The target is an antitoxin of the HicB family, part of a type II toxin-antitoxin system from Betaproteobacteria.

Target sequence: MVTFMAFVRRQADGSCTVEFPDLPGCVAVAAHPEHAGALAGDELARYLAALTQFGEPIPKPSSNAQLAHDPRRGNAELVAFGIDPRLLGLAHALTYHTL

Its site combines a helical face, a stretch of strand and nearby loops, with hydrophobic and charged side chains lying close together. The binder is an antibody Fv.

Starting design: VH: DVQLQQSGAELVRPGASVKLSCKASGYLTGYYPLHWVKQTPVHGLEWIGAIRIVAGSTAYSQKFKGKATKTADKSSSTAYMELRSLTSEDSAVYYCTIRDHFLQPGLYWGQGTLVTVSS VL: DIVMTQSPKSMSMSVGERVTLSCKASENVFKDVSWYQQKPEQSPKLLIYGASNRATGVPDRFTGSGSATDFTLTLSSVQAEDLADYYCGQENTLPLTFGAGTKLELK

Computed backbone of the complex, before any changes:
Amino acid sequence: MVTFMAFVRRQADGSCTVEFPDLPGCVAVAAHPEHAGALAGDELARYLAALTQFGEPIPKPSSNAQLAHDPRRGNAELVAFGIDPRLLGLAHALTYHTL
Amino acid sequence: DVQLQQSGAELVRPGASVKLSCKASGYLTGYYPLHWVKQTPVHGLEWIGAIRIVAGSTAYSQKFKGKATKTADKSSSTAYMELRSLTSEDSAVYYCTIRDHFLQPGLYWGQGTLVTVSS
Amino acid sequence: DIVMTQSPKSMSMSVGERVTLSCKASENVFKDVSWYQQKPEQSPKLLIYGASNRATGVPDRFTGSGSATDFTLTLSSVQAEDLADYYCGQENTLPLTFGAGTKLELK
Repeated sequence: MVTFMAFVRRQADGSCTVEFPDLPGCVAVAAHPEHAGALAGDELARYLAALTQFGEPIPKPSSNAQLAHDPRRGNAELVAFGIDPRLLGLAHALTYHTL
Repeated sequence: DVQLQQSGAELVRPGASVKLSCKASGYLTGYYPLHWVKQTPVHGLEWIGAIRIVAGSTAYSQKFKGKATKTADKSSSTAYMELRSLTSEDSAVYYCTIRDHFLQPGLYWGQGTLVTVSS
Repeated sequence: DIVMTQSPKSMSMSVGERVTLSCKASENVFKDVSWYQQKPEQSPKLLIYGASNRATGVPDRFTGSGSATDFTLTLSSVQAEDLADYYCGQENTLPLTFGAGTKLELK
């Protein structure tokens, strides 16, 4: 299991943003907070598949301790997203297993 | 808001090369794969390849390796595609499009660039 | 490469008719199919993504369904403005591949 930590923020309009500090540009926006996990998981899986298909290295995930003190966190909640390393490079690693 | 602005129509001779551009504006557009798609009446929509502007990394359809070369200018958020050794088979509309990273609505298309290779 | 086969090639219909377009993949593409509308001299426009999700601003009369290899786009009541070419495309595996399209014409 490979785990990427995400910064989750509640916005003024009630939506949630999920941002992966180790994966620049990997961001999901959910209009309703209850959808944030699924949308972010799908975005994470697609982002990692794209890196693999383009021959780019997958970044080593930062630890919870490292991100807890990261200045970029601000008031964000830290949430862990796990992916099976055998499914890296498949466009649907999370989507395939999240029925 | 995402916008893709493509370069203007090209009329070129066989054997020449042409360099097409696609400027991507909007939040995070440099991080998502920018795809190039060829459209002809005979073959329909064909994927040529893609580039991630921030990394300069590329993927190509095997069919178009050697025909098309993709580059990017990160500072201007512009992707380029050079088509070389042009023949009448290269006459087409060429689109740039961003896919697979936006939740809703996910995909945007440029207006297309018509390339006409005169015989 | 994954082959996307669309049928019919073209179809003529009257306003208000129900239309069903087919798209079949040569391999399992899960739900990674999008449907596009293209009007004359325009870029393709996304209608459906993930097999069944309507893109923002797409009318409710457009419904996508299917999974694995068999996909459909249904227009419950065709309008005059729906005259266009319709394409499916798969996003499961590179290279991205598209169907040959279905042309919708008015009688």

Residues are numbered sequentially along each chain, with no antibody numbering scheme. All structures and binding effects described here are computed, and none has been measured.

At the start, heavy P33, A50, R52, S57 and A59 gather around target F54, and heavy R52 and S57 also engage target E56. Heavy L28 and Y31 cover the patch formed by target P24, G25 and V27, while the light chain meets target R46, Q53 and H92. This design begins as the current lead.

Round 1 changes A to P at heavy position 50, in CDR-H2, where the alanine rests against target F54. Predicted binding is much weaker, and the substitution is dropped. The variant has no reliable bound structure, but proline may distort the backbone or crowd the target's ring.

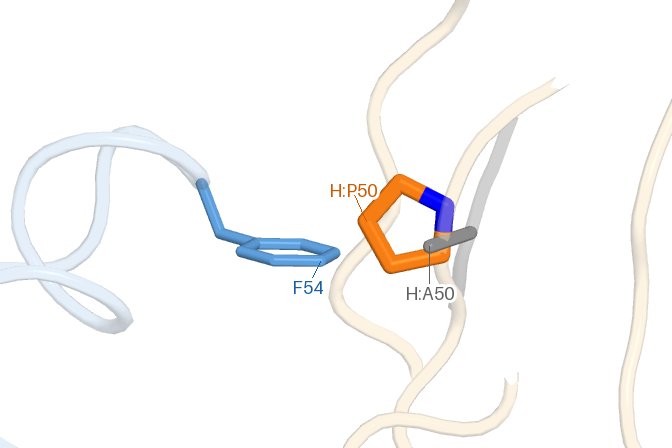
A to P at heavy position 50 beside target F54, overlaid on the earlier pose, with the old side chain gray, the new one orange and target residues blue. The close-ups each come from a single predicted structure, whose polar contacts are dashed; the text follows the consensus of the predictions, so the two can differ.

Round 2 combines A to D at heavy position 55 with D to E at light position 32. The alanine, in CDR-H2, grazes target E56; the aspartate, in CDR-L1, forms a salt bridge with target R46 and a hydrogen bond to target H92. The pair is predicted to bind far worse, and neither is kept. The variant cannot be placed with confidence. Repulsion from E56 or an overlong glutamate could be responsible.

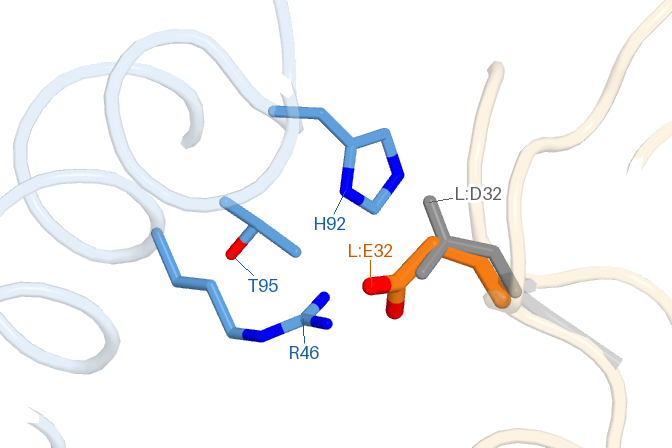
D to E at light position 32, overlaid on the earlier pose, with target R46, H92 and T95.

In round 3 the substitution is R to G at heavy position 52. This CDR-H2 arginine lies against target F54 and pairs its charge with target E56. Predicted affinity decreases sharply, so arginine stays. No dependable pose emerges, plausibly because glycine offers neither the packing surface nor the charge.

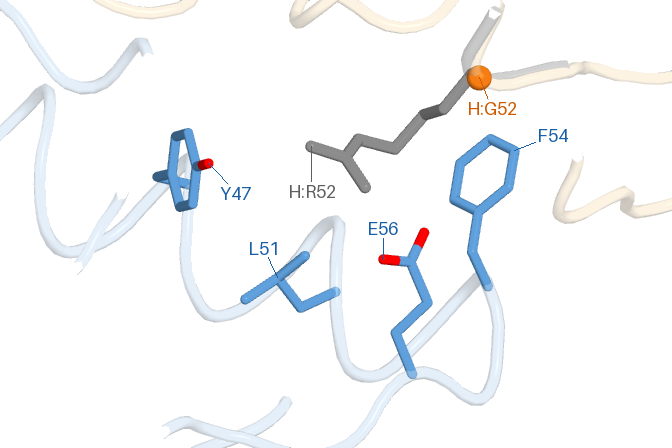
R to G at heavy position 52, overlaid on the earlier pose, with target Y47, L51, F54 and E56.

Round 4 changes Y to H at heavy position 32, in CDR-H1, where the tyrosine only brushes target G25. Predicted binding is stronger, and the variant becomes the current lead. The histidine forms a hydrogen bond to the backbone of G25, probably because its smaller ring puts a polar atom at a suitable distance. CDR-H3 gains contacts too: heavy H101 hydrogen-bonds to the backbone of target V27, while heavy F102 meets target Y47 and hydrogen-bonds through its own backbone to target E43.

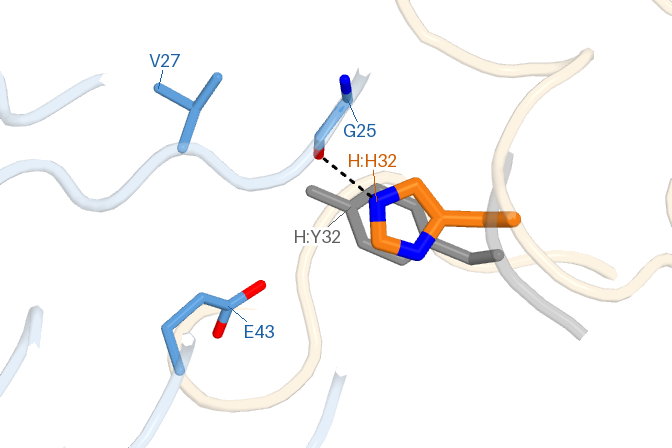
Y to H at heavy position 32, with target G25, V27 and E43.

Round 5 pairs Y to V at heavy position 27, in CDR-H1, with A to P at heavy position 55. The old residues make only glancing contact with target V27 and E56, respectively. Predicted affinity is about the same, and the current lead is retained. The proline packs against E56, while the valine has no lasting target contact. Both positions may be tolerant, or their effects may cancel.

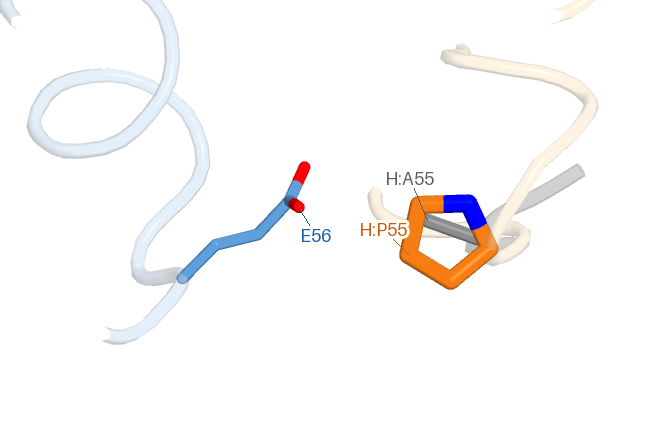
A to P at heavy position 55, with target E56.

Round 6 makes neighboring substitutions in CDR-H3, H to P at heavy position 101 and F to I at heavy position 102. The histidine touches target V27 and hydrogen-bonds to its backbone. The phenylalanine lies along target E43, R46, Y47 and A50, with a backbone hydrogen bond to E43. Predicted affinity increases, and both substitutions enter the current lead.

The isoleucine sits against target V27 and V29 on the strand, and the proline just reaches V27 and E43. Heavy H32 gains packing with target Y47, and heavy R99 forms a salt bridge with E43, although it also approaches the like charge of R46. Heavy L103 gives up its contacts with target D42, E43 and R46. A branched aliphatic side chain suits a valine patch, and proline may set the loop's shape, but their contributions cannot be separated.

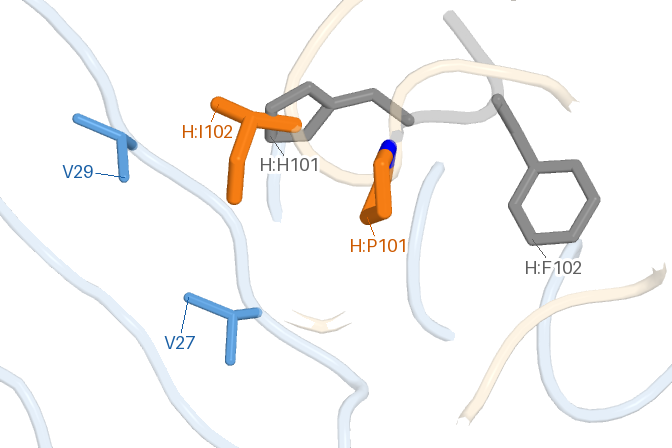
H to P at heavy position 101 and F to I at heavy position 102, with target V27 and V29 and the earlier binder overlaid on the variant's pose.

Round 7 brings R to F at heavy position 52 and P to Y at heavy position 105, in CDR-H3. The arginine now hydrogen-bonds to target Y47 as well as engaging F54 and E56; the proline skims target R46. This variant is predicted to bind much worse and is set aside. Phenylalanine keeps the F54 contact but loses the polar ones, while tyrosine packs against R46 and hydrogen-bonds to it. Together with round 3, this suggests that position 52 needs polar chemistry as well as bulk.

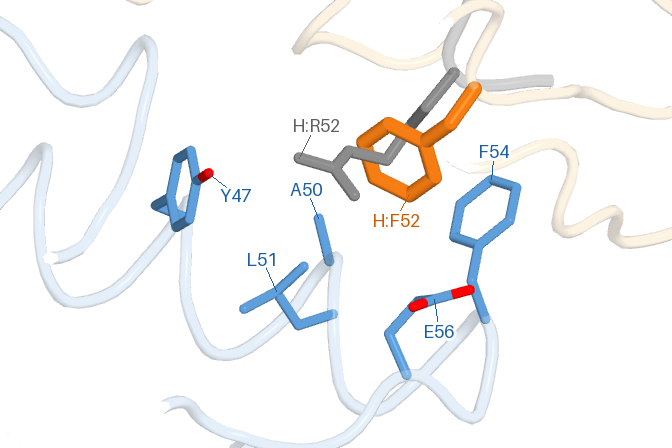
R to F at heavy position 52, with target Y47, A50, L51, F54 and E56.

Round 8 changes I to T at heavy position 102 and N to D at light position 92, in CDR-L3. The isoleucine covers target V27 and V29, and the asparagine hydrogen-bonds to target H92. Predicted binding is weaker, so the current lead stands. The aspartate preserves the bond to H92, but threonine reaches only V27, and heavy H32 leaves target Y47. Reduced hydrophobic coverage is a likely cause, though the added charge may also matter.

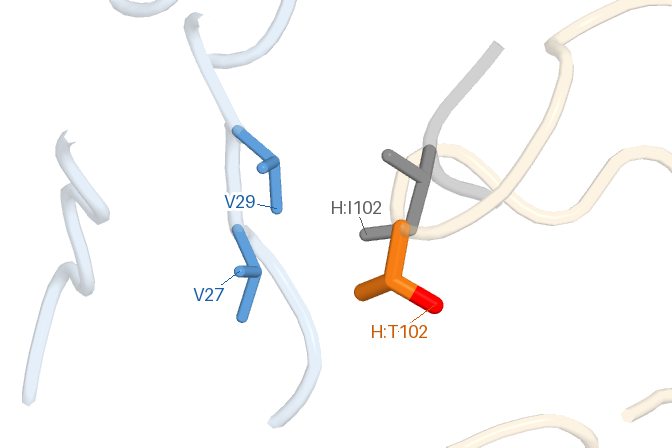
I to T at heavy position 102, with target V27 and V29.

In round 9, A to M at heavy position 50 accompanies R to Y at heavy position 99. The alanine adjoins target F54, and the CDR-H3 arginine bridges to target E43 while lying against R46. A large decrease in predicted affinity follows, and both are discarded. No trustworthy pose is available. Methionine may overfill the space beside F54, and tyrosine cannot supply the salt bridge.

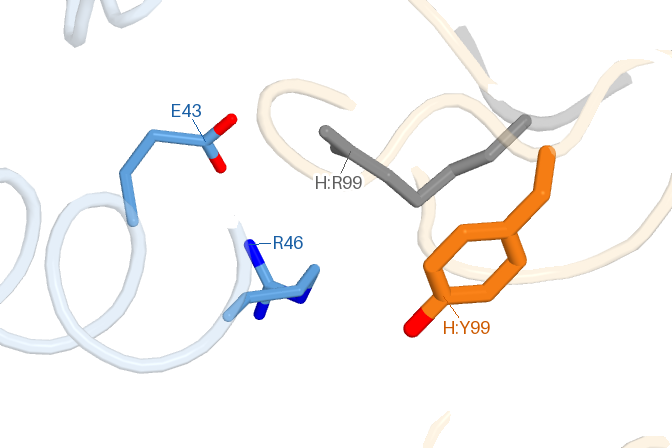
R to Y at heavy position 99, overlaid on the earlier pose, with target E43 and R46.

Round 10 changes H to Y at heavy position 32, restoring the starting residue where histidine bonds to the backbone of target G25 and touches target Y47. Predicted binding is far weaker, and histidine is retained. Tyrosine merely grazes G25, and heavy L28 loses target V27. Light D32 gains a salt bridge and light E91 a backbone hydrogen bond, both with target R46, but these apparently cannot compensate. This single substitution shows that the predicted preference for histidine persists with the altered CDR-H3.

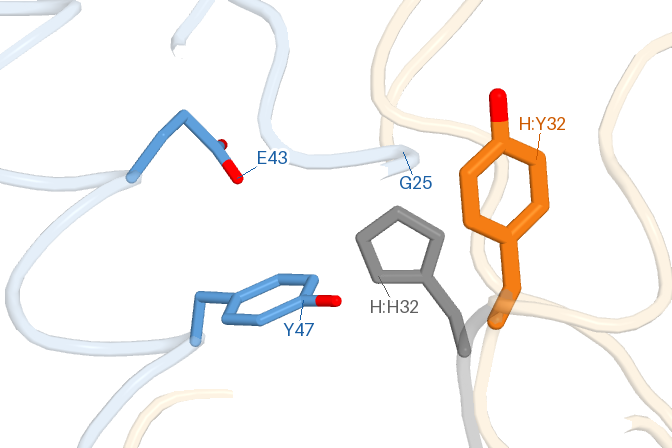
H to Y at heavy position 32, with target G25, E43 and Y47.

Round 11 joins Y to M at heavy position 31 with N to Q at light position 92. The CDR-H1 tyrosine lies over target P24 and G25, and the asparagine hydrogen-bonds to target H92. The variant is predicted to bind worse and is not carried forward. Methionine touches the same loop residues, whereas glutamine trades the hydrogen bond for contact with target A91. Either that lost bond or the absence of a flat ring over P24 could explain the result.

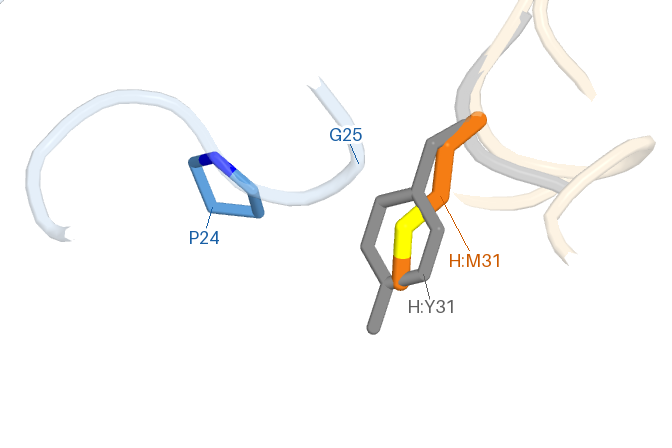
Y to M at heavy position 31, with target P24 and G25.

Round 12 introduces Y to D at heavy position 31 and A to L at heavy position 55, replacing the ring over target P24 and G25 and the methyl group at the edge of target E56. Predicted affinity decreases greatly, leaving the current lead in place. The bound arrangement is uncertain. Aspartate seems a poor cover for a proline and glycine surface, although leucine's bulk may contribute.

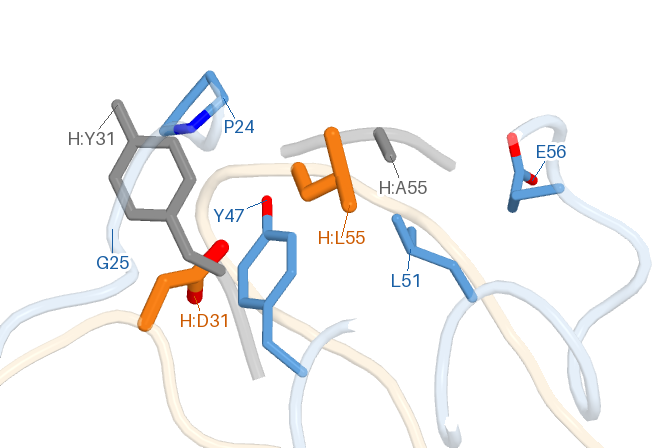
Y to D at heavy position 31 and A to L at heavy position 55, with target P24, G25, Y47, L51 and E56.

Round 13 changes H to F at heavy position 32 and F to G at light position 30, in CDR-L1. The histidine engages target G25 and Y47, and the light-chain phenylalanine leans on target H92. Predicted binding is much weaker, and neither is adopted. The binder shifts, neither new residue holds a steady contact, and heavy L28 and I102 lose packing around the strand. Removing supports from both chains at once may unseat the Fv.

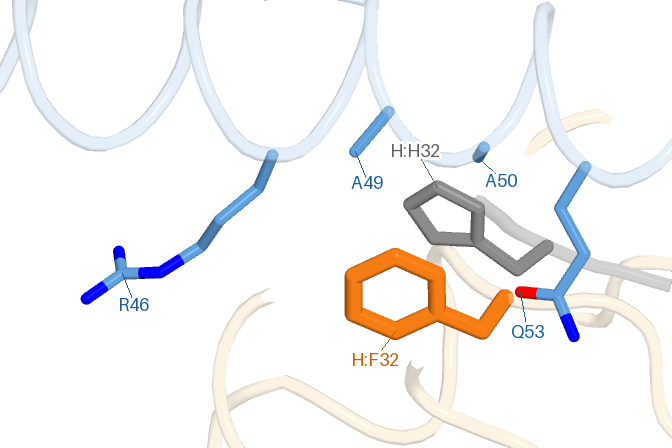
H to F at heavy position 32, with target R46, A49, A50 and Q53 and the earlier binder overlaid on the variant's pose.

Round 14 couples H to Y at heavy position 32 with Q to D at heavy position 104. The histidine contacts target G25 and Y47, while the CDR-H3 glutamine has no persistent target partner. Predicted affinity decreases, and the current lead is unchanged. Tyrosine rests on G25 without the hydrogen bond, and heavy L28 and I102 lose target V27 and V29, respectively. The decrease is smaller than in round 10, so the aspartate may soften it, but it makes no steady target contact that would explain how.

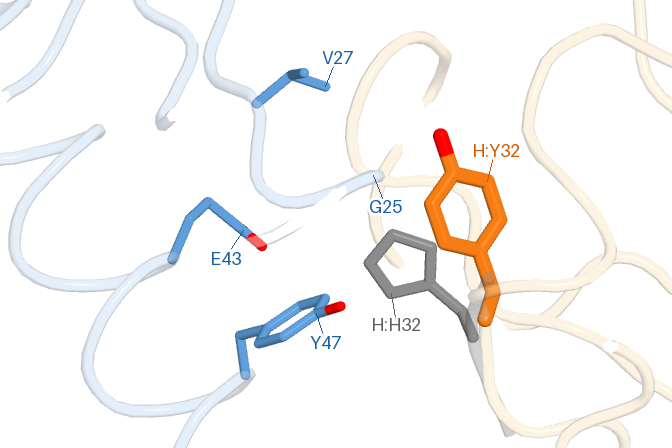
H to Y at heavy position 32, with target G25, V27, E43 and Y47.

Round 15 changes A to D at heavy position 50, where the methyl group meets target F54. The variant is predicted to bind far worse, and alanine stays. No convincing complex is found. Burying a carboxylate against an aromatic ring is probably costly, and the proline and methionine variants also fit the idea of a tight, nonpolar space suited to alanine.

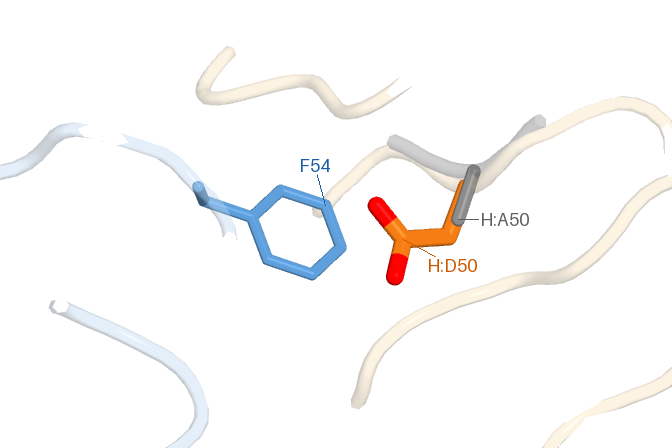
A to D at heavy position 50, overlaid on the earlier pose, with target F54.

In round 16 the substitution is H to R at heavy position 32, the partner of target G25 and Y47. Predicted binding is weaker, so it is not kept. Arginine scarcely contacts G25, and heavy L28, Y31 and I102 each lose some packing, although the light chain gains bonds to target R46. Since arginine and tyrosine can both donate hydrogen bonds, histidine's advantage probably lies in its size and geometry.

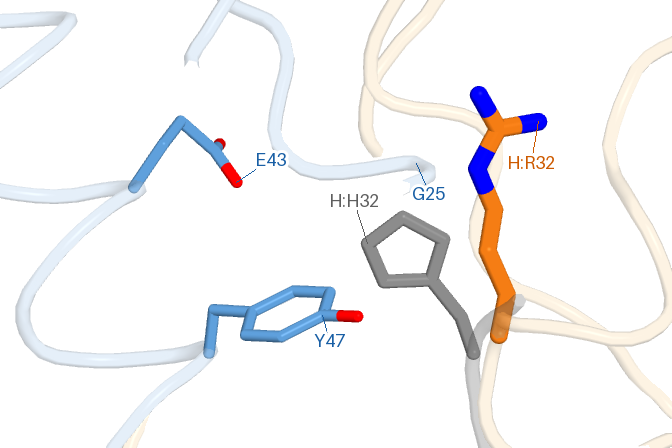
H to R at heavy position 32, with target G25, E43 and Y47.

Round 17 changes L to K at light position 94, a CDR-L3 residue that sits against target Q53. Predicted affinity decreases steeply, and leucine is retained. Lysine still touches Q53, but the binder's pose moves. The contacts do not explain so large a loss.

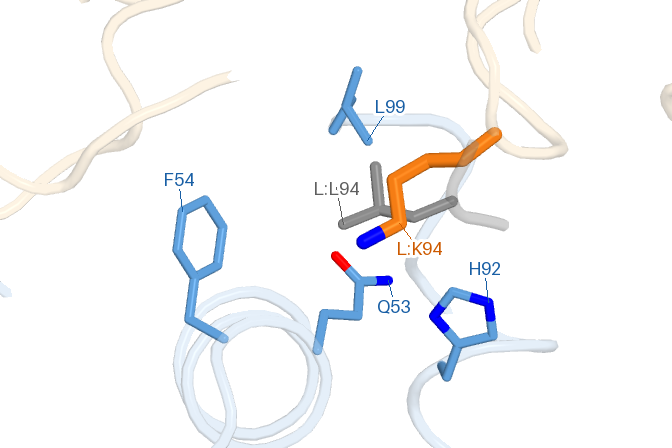
L to K at light position 94, with target Q53, F54, H92 and L99.

The best design overall is the one from round 6, carrying Y to H at heavy position 32, H to P at heavy position 101 and F to I at heavy position 102. It is predicted to bind far better than the starting design, and its interface is modelled with confidence.

Final design: VH: DVQLQQSGAELVRPGASVKLSCKASGYLTGYHPLHWVKQTPVHGLEWIGAIRIVAGSTAYSQKFKGKATKTADKSSSTAYMELRSLTSEDSAVYYCTIRDPILQPGLYWGQGTLVTVSS VL: DIVMTQSPKSMSMSVGERVTLSCKASENVFKDVSWYQQKPEQSPKLLIYGASNRATGVPDRFTGSGSATDFTLTLSSVQAEDLADYYCGQENTLPLTFGAGTKLELK

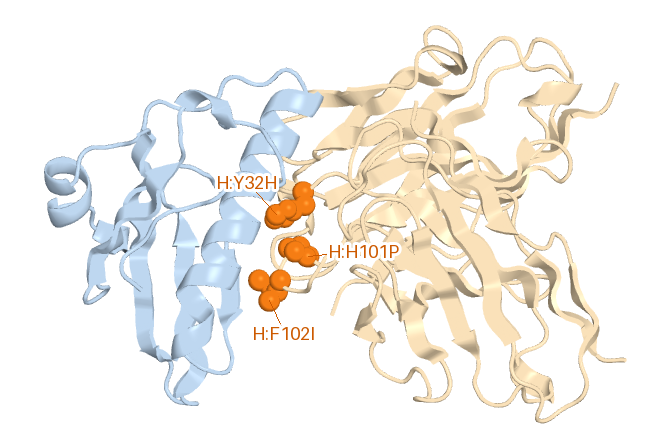
The whole final complex, with the target pale blue, the binder pale orange and the side chains that differ from the start as orange spheres.

The predictions favor a binder that surrounds target F54 while also covering the loop and strand from target P24 to V29. Around F54, they favor a small alanine at heavy position 50 and an arginine at heavy position 52, which packs against the ring and bonds to target Y47 and E56. On the loop, the best-supported preference is histidine at heavy position 32, bonded to the backbone of target G25. Evidence from paired substitutions also favors tyrosine at heavy position 31, proline followed by hydrophobic isoleucine at heavy positions 101 and 102 over the target's valines, and heavy R99 opposite target E43. On the light chain, the predictions favor keeping leucine at position 94 and, less certainly, F30 and N92 beside target H92.

They disfavor proline or a negative charge at heavy position 50, loss of the arginine at heavy position 52, larger side chains at heavy position 32 and lysine at light position 94. Extra bonds to target R46 appear in several variants with weaker predicted binding, so they seem a poor exchange for a close fit over G25, V27 and V29.